Student: The target is a pyridoxamine 5'-phosphate oxidase family protein from an unclassified Rhodoferax.

Target sequence: MADHPTYLDVLRNLLLLEKVATLATTDREGHLQVSMVPFAMDSHAGDMIVHVSTLASHTTNLQSHSVAAVLVMQADQLNTNVHALPRVSIQVESRFVERHTALYELTKSLYLAKFADMAFMTEFADFSFVRLTPHTVRLVSGFGAAKTLQLEQWQQAMAQAC

Starting minibinder: RLRRVLAQVPAQLPPAKARLFLKRARGIREHIARKNPGASPEEVDEAAIRFLQGQWPEHFEGVNLN

Predicted complex (target, then binder):
Amino acid sequence: MADHPTYLDVLRNLLLLEKVATLATTDREGHLQVSMVPFAMDSHAGDMIVHVSTLASHTTNLQSHSVAAVLVMQADQLNTNVHALPRVSIQVESRFVERHTALYELTKSLYLAKFADMAFMTEFADFSFVRLTPHTVRLVSGFGAAKTLQLEQWQQAMAQAC
Amino acid sequence: RLRRVLAQVPAQLPPAKARLFLKRARGIREHIARKNPGASPEEVDEAAIRFLQGQWPEHFEGVNLN
Repeated sequence: MADHPTYLDVLRNLLLLEKVATLATTDREGHLQVSMVPFAMDSHAGDMIVHVSTLASHTTNLQSHSVAAVLVMQADQLNTNVHALPRVSIQVESRFVERHTALYELTKSLYLAKFADMAFMTEFADFSFVRLTPHTVRLVSGFGAAKTLQLEQWQQAMAQAC
Repeated sequence: RLRRVLAQVPAQLPPAKARLFLKRARGIREHIARKNPGASPEEVDEAAIRFLQGQWPEHFEGVNLN
């Protein structure tokens, strides 16, 4: 049995190399809203990390309804076949990380390892770190290569990080 | 110029969000000025406006940047 399928390498690269995700949230009236967010990973916990201000509607949406969805797609720079673009759709549960906790400091350090220039934004009180925990993962690793992953496979992809 | 641009944004927001936006805009401008001590006030204002537009483009719809 193959222990390191190439689709897990595609997933790992999406999560570690892409800087932005599409975030889908629900407002208090039940309307869907879609926005772009920079994101980082906690590879050990398997959580996605975003840093969001209450000035953005997606933050207040998450405060009122914690269920969301995320798309991470490879940037199309050299590829004309749009159906072959690697992408992952993820249903998530969001959790705001409480300041003055060990979890907050870990979350902050992981985010700033990817986005060091944004350190000054962490001092602003309207910004929060939010962890997005996956529960349904659908990967398209290439043309016709769709796969619904178990959470163990999600974790396995991130364990291959160097 | 920053003041003229920022006057337009609060008019489009609920009062609490408008106050927060102005507070955040000042904090961002102060950071940019500190990082660019040789920049003119006009250059700092322009950089701050560009940063705010990138961060929250939804609040700049219909805003006159001139």

Every structure and binding outcome here comes from prediction rather than measurement.

Are the binder replacements Lys17→Arg and Leu20→Phe together expected to enhance or reduce affinity?

Tutor: They are expected to reduce it greatly. In the binder's second helix, Lys17 rests against target Leu55, whereas arginine hydrogen-bonds to the backbone of target Thr54. Phe20 keeps leucine's partners, target Leu55 and Asp126. The lost packing or the bulkier ring could be responsible. The starting design remains the template, the best design so far, on which each trial builds.

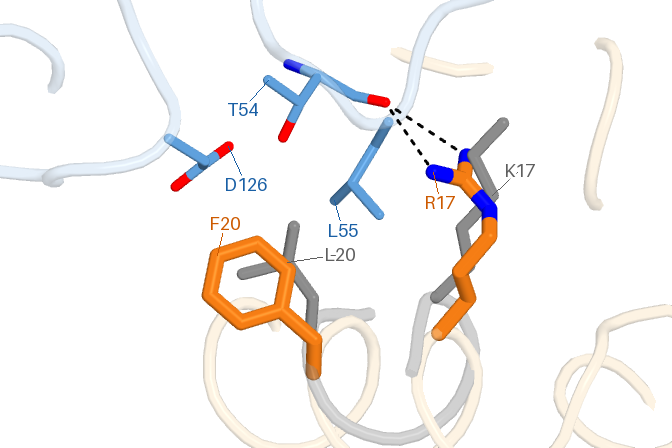
Leu20→Phe and Lys17→Arg, with old side chains gray, new ones orange, and target Thr54, Leu55 and Asp126 blue. The close-ups each come from a single predicted structure, whose polar contacts are dashed; the discussion ignores those that don't recur across predictions.

Student: How does binding shift, if at all, with Leu20→Tyr, Phe21→Lys and Ile28→Phe?

Tutor: It shifts far downward in the prediction. In the template, binder Leu20 and Phe21 both touch target Leu55, and Ile28 meets target Phe124. The variant cannot be placed reliably, so its contacts are unknown. A charge beside a hydrophobic patch and two enlarged side chains are plausible liabilities.

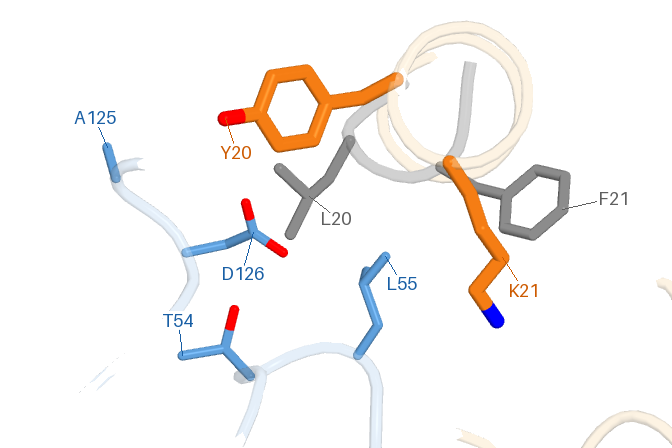
Leu20→Tyr and Phe21→Lys near target Thr54, Leu55, Ala125 and Asp126.

Student: Is the Arg24→Glu variant a weaker or stronger partner?

Tutor: Weaker, by prediction. Arg24, in the binder's second helix, lies against target Leu55 and Phe124 and forms a salt bridge with target Asp126. Glutamate keeps the Phe124 contact but puts a negative charge beside Asp126. Exchanging attraction for repulsion probably outweighs a new hydrogen bond from binder Glu58 to the backbone of target Ser57.

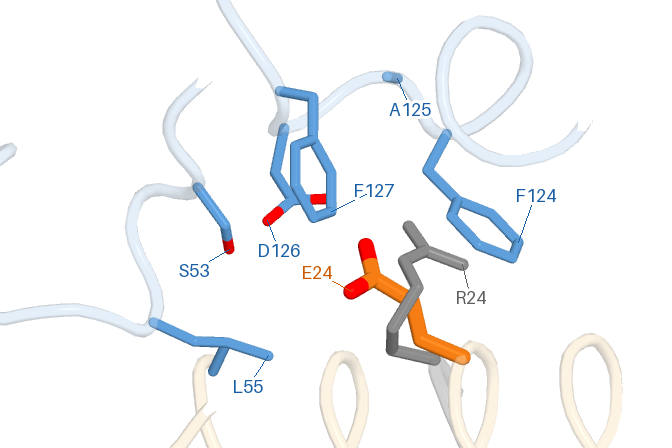
Arg24→Glu near target Leu55, Phe124 and Asp126.

Student: How would you characterise the impact of Phe21→Val on the bound state?

Tutor: The modelled bound state is destabilised. Both side chains reach target Leu55 from the second helix, but valine is much smaller and probably covers less of it. Keeping a contact need not mean keeping its quality.

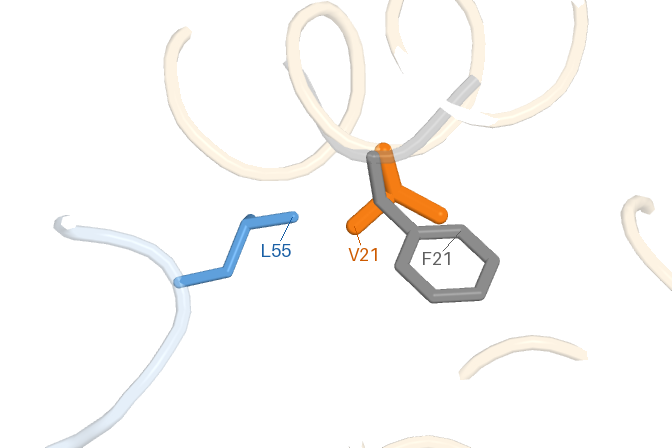
Phe21→Val beside target Leu55.

Student: What's the effect of Leu20→Gly with Arg24→Asp on binding?

Tutor: Negative, as computed. Glycine has no side chain to maintain leucine's contacts with target Leu55 and Asp126, and it tends to loosen helices. Binder Asp24 still touches target Phe124 but, like glutamate, replaces the salt bridge with a like charge near Asp126. Both replacements may contribute.

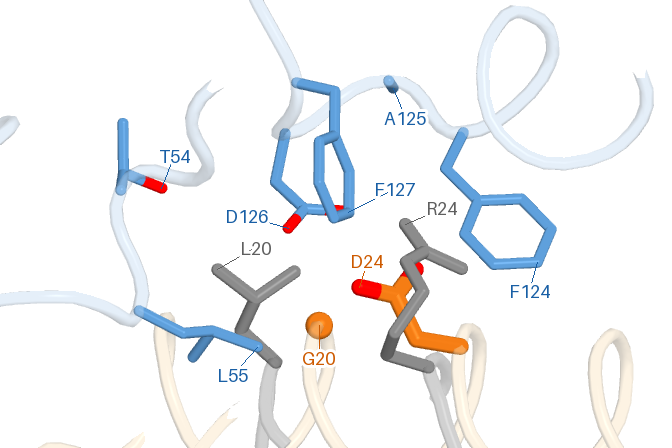
Arg24→Asp and Leu20→Gly near target Leu55, Phe124 and Asp126.

Student: Is the Trp56→Phe variant predicted to bind less well than the template?

Tutor: No, it is predicted to bind better, and it becomes the template. In the binder's loop after the third helix, Trp56 contacts target Ser53, Leu55, Ala56 and Phe127. Phenylalanine keeps all but Ala56, while binder Glu58 gains hydrogen bonds to the backbone and side chain of target Ser57. The smaller ring may let the loop settle more comfortably while preserving aromatic packing.

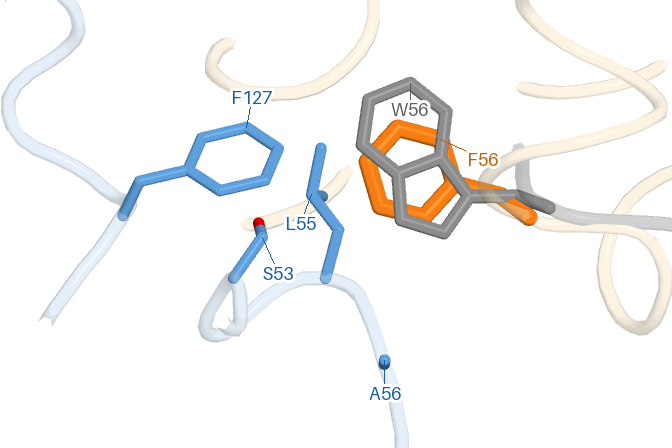
Trp56→Phe among target Ser53, Leu55, Ala56 and Phe127.

Student: Is Arg24→Leu with His31→Ile expected to be affinity-enhancing or affinity-reducing?

Tutor: It is expected to be strongly reducing. Binder Leu24 meets target Phe124 and Phe127, giving up target Leu55 and the Asp126 salt bridge. Further along the helix, Ile31 keeps histidine's contact with target Phe120 and adds Phe124. Binder Phe56 gains target Ala56, but binder Gln55 leaves target Met121, and Glu58 loses its bond to the target's Ser57 side chain. The added hydrophobic contacts apparently cannot repay these losses.

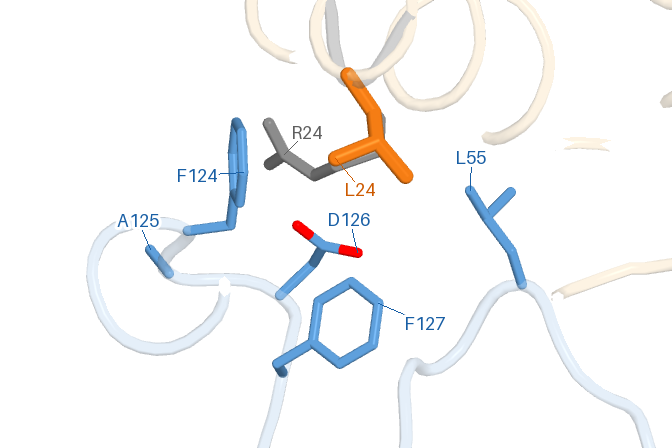
Arg24→Leu near target Leu55, Phe124, Asp126 and Phe127.

Student: Can you tell me how binding shifts with Phe21→Ile, Arg24→His and Ile28→Leu?

Tutor: Predicted binding shifts downward. Binder Ile21 still touches target Leu55, His24 hydrogen-bonds to target Asp126 in place of the salt bridge, and Leu28 switches from target Phe124 to Phe120. Binder Lys17 gains target Leu55 and Lys35 forms a salt bridge with target Asp117, while binder Gln55 loses target Met121. A mostly neutral histidine may be a poor substitute for arginine, though this trial doesn't isolate it.

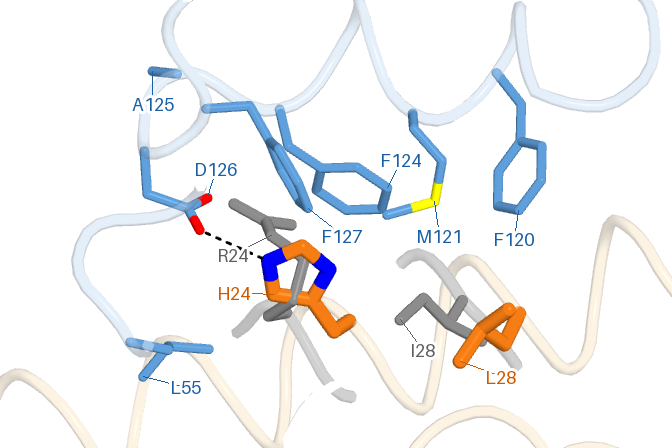
Arg24→His and Ile28→Leu near target Phe120, Phe124, Asp126 and Phe127.

Student: Does Val5→Ile make a weaker or stronger partner?

Tutor: Apparently neither, going by the prediction. Position 5 lies in the binder's first helix, and neither side chain makes lasting contact with the target, so the extra carbon presumably has little to act on. The template keeps valine.

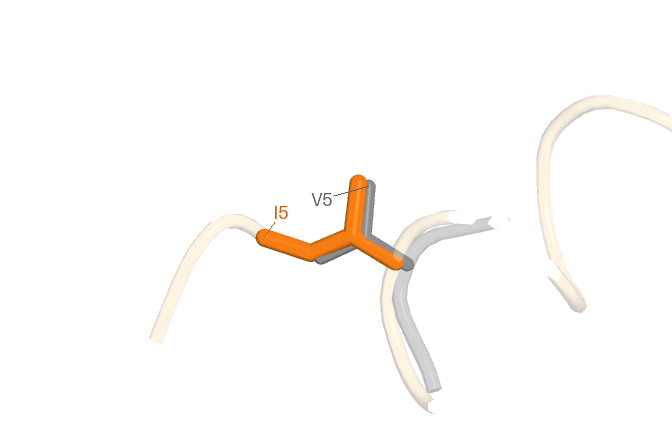
Val5→Ile, with no target residue close enough to draw.

Student: What do Phe51→Tyr, Phe56→Glu and Glu58→Arg do to the bound state?

Tutor: They are predicted to destabilise it severely. In the template, Phe51 of the third helix sits against target Met118, Phe120 and Met121, Phe56 against target Ser53, Leu55 and Phe127, and Glu58 bonds to target Ser57. No dependable arrangement emerges for the variant. Adding polarity at two largely hydrophobic sites while reversing a hydrogen-bonding residue's charge could explain that.

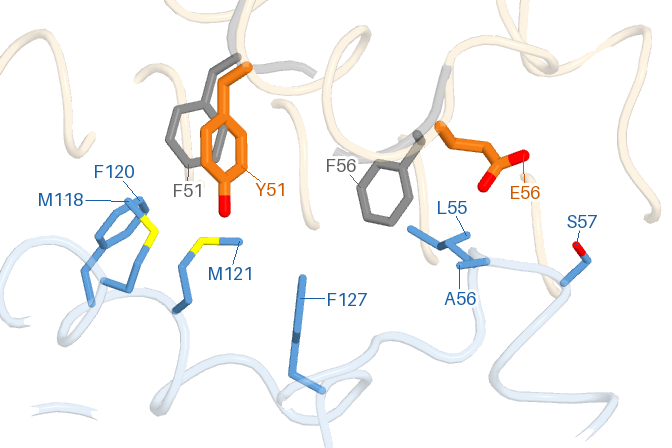
Phe56→Glu and Phe51→Tyr, laid onto the earlier design's pose, near target Leu55, Met118, Phe120, Met121 and Phe127.

Student: Briefly, what's the effect of Phe21→Leu, Phe51→Trp and Phe56→Leu on binding?

Tutor: Strongly negative, as modelled. Binder Leu21 keeps target Leu55, but Trp51 holds only target Met118 and Phe120, losing Met121, as does binder Gln55. Leu56 touches target Leu55 and Ala56 but no longer Ser53 or Phe127, although binder Arg24 picks up the latter. All three replacements are hydrophobic, which suggests that shape matters too.

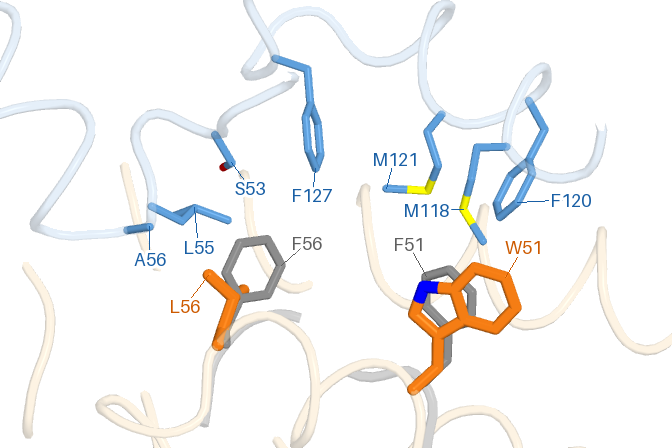
Phe56→Leu and Phe51→Trp near target Ser53, Leu55, Met118, Phe120, Met121 and Phe127.

Student: With Leu20→Ile and Gly27→Ala, is the binder expected to bind less well than the template?

Tutor: Yes, it is expected to bind far less well. Binder Ile20 retains target Leu55 and Asp126. On the same helix, Gly27 only grazes target Phe124, whereas alanine rests against it. However, binder Ile28 loses Phe124 and Gln55 loses target Met121. The added methyl may displace Ile28, or isoleucine's branching near the backbone may shift the helix.

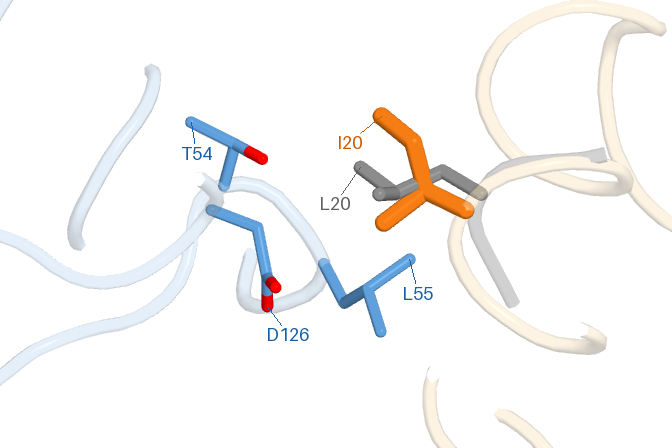
Leu20→Ile near target Thr54, Leu55 and Asp126.

Student: Should we expect Leu20→Phe, Arg24→Gln and Gln55→Asn to enhance or reduce affinity?

Tutor: A large reduction is expected. Binder Phe20 trades target Leu55 for Ala125 while keeping Asp126. Gln24 also leaves target Leu55, and offers Asp126 a neutral hydrogen bond in place of the salt bridge. In the third helix, the shorter Asn55 scarcely reaches target Met121. Binder Lys17 and His59 gain packing against target Leu55, seemingly too little to compensate.

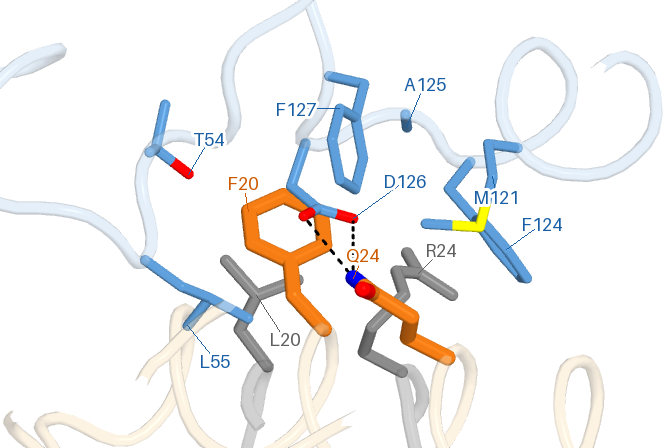
Arg24→Gln and Leu20→Phe near target Leu55, Phe124, Ala125 and Asp126.

Student: Which way does binding shift, if at all, with Phe56→Tyr?

Tutor: Sharply downward, according to the prediction. Tyrosine adds only a hydroxyl. It still touches target Ser53 and Leu55 and gains a hydrogen bond to Ser53, but loses target Phe127. Accommodating the hydroxyl may pull the ring from its aromatic partner, and stripping water from a polar group can cost more than one hydrogen bond returns.

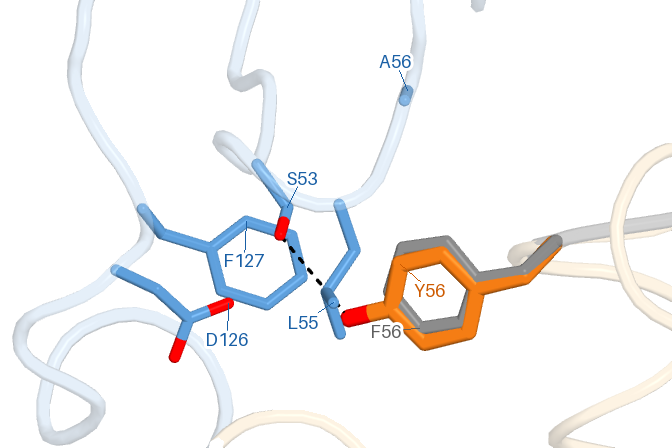
Phe56→Tyr among target Ser53, Leu55 and Phe127.

Student: Is the variant with Leu20→Phe, Phe21→Ile and Ile28→Leu a weaker or stronger partner?

Tutor: Much weaker, the prediction suggests. The template uses these second-helix positions to cover target Leu55 and Phe124, but the variant's placement is too uncertain to read new contacts. Reshaping all three side chains may spoil the fit even though the surface stays hydrophobic.

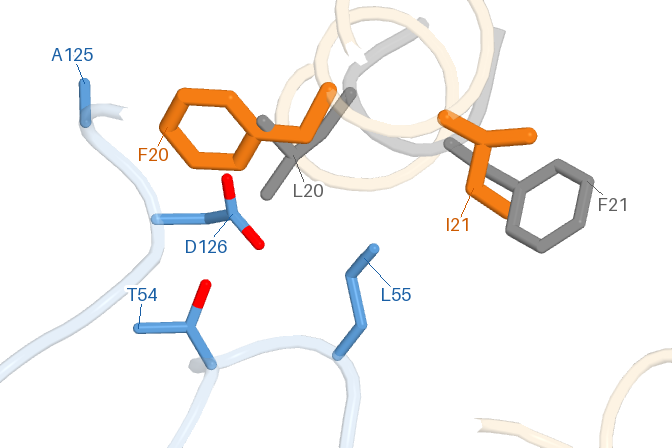
Leu20→Phe and Phe21→Ile near target Thr54, Leu55, Ala125 and Asp126.

Student: How would you describe the impact of Pro10→Val and Arg29→Tyr on the bound state?

Tutor: The computed bound state is stabilised, and both replacements enter the template. Binder positions 10 and 29, in the first and second helices, have no persistent target contact before or after. Binder Lys17 gains packing against target Leu55, but the contacts hardly explain the result. Removing a proline from a helix might help the fold, though its share cannot be separated from tyrosine's.

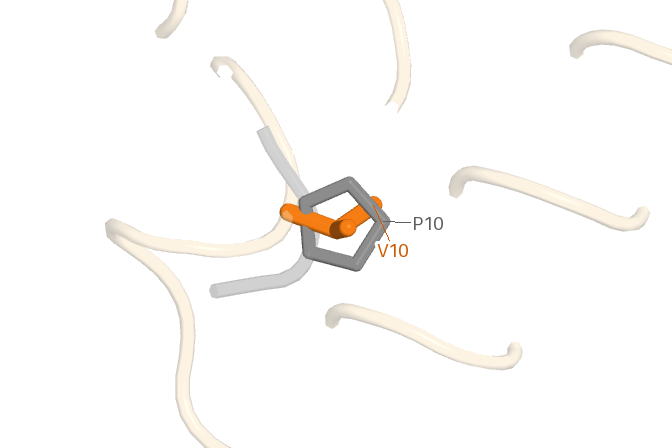
Pro10→Val, with no target residue near enough to show.

Student: How do Ala16→Glu, Ala48→Val and Gln55→Leu affect binding?

Tutor: Positively, by prediction, so all three join the template. Binder positions 16 and 48, in the second and third helices, form no lasting target contact in either version. The binder's new Leu55 touches target Met121 as glutamine does, while binder Lys17 loses the target's Leu55. Leucine may suit the nonpolar methionine better than an amide does, but it is not tested alone.

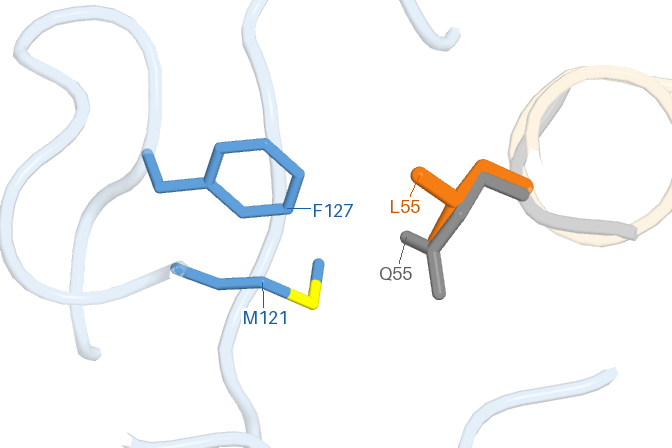
Gln55→Leu near target Met121 and Phe127.

Student: Is the variant with Phe51→Trp and His59→Val predicted to bind less well than the template?

Tutor: Yes, its predicted binding is weaker, so the template stands. Binder Trp51 again keeps target Met118 and Phe120 but loses Met121. In the binder's loop, His59 hydrogen-bonds to the backbone of target Leu55, whereas valine's side chain cannot and only brushes that residue. Either loss could matter.

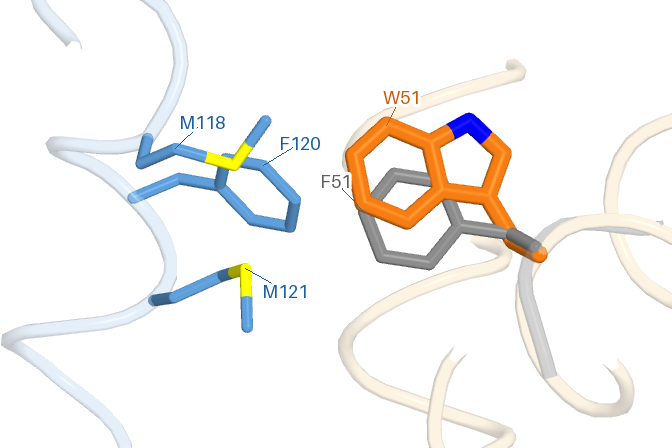
Phe51→Trp beside target Met118, Phe120 and Met121.

Student: Which design is best overall?

Tutor: The one carrying Pro10→Val, Ala16→Glu, Arg29→Tyr, Ala48→Val, Gln55→Leu and Trp56→Phe. It is predicted to bind far better than the starting design, and its interface is modelled with confidence.

Final sequence: RLRRVLAQVVAQLPPEKARLFLKRARGIYEHIARKNPGASPEEVDEAVIRFLQGLFPEHFEGVNLN

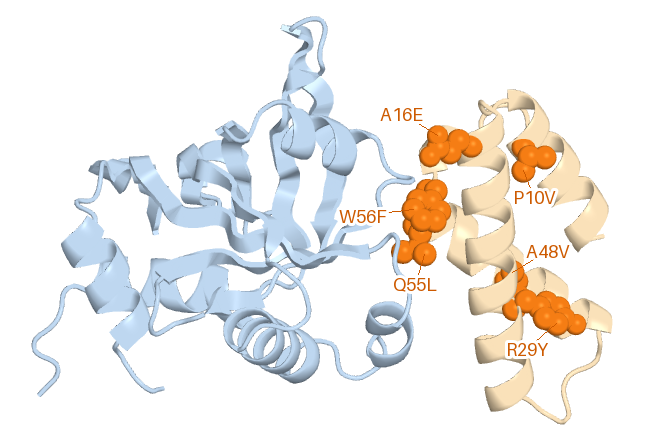
The final complex, with the target pale blue, the binder pale orange and side chains that differ from the start as orange spheres.

Student: What does this target want from a binder?

Tutor: The predictions favor a closely fitted hydrophobic face with a few specific polar contacts. On the binder's second helix, Leu20 and Phe21 cover target Leu55, Ile28 meets target Phe124, and His31 meets target Phe120. Position 24 favors arginine, whose long chain lies along target Leu55 and Phe124 while its positive tip pairs with Asp126.

On the third helix, they favor Phe51 against target Met118, Phe120 and Met121, possibly helped by leucine at binder position 55. In the binder's loop, phenylalanine at 56, beside target Leu55 and Phe127, outperforms both tryptophan and tyrosine. Binder Glu58 and His59 supply hydrogen bonds to target Ser57 and the backbone of target Leu55.

Single replacements argue against a negative charge at binder position 24, a small side chain at 21 and a ring hydroxyl at 56. Combined replacements argue, less directly, against neutral residues at 24, tryptophan at 51, and reshaping Leu20 or Ile28.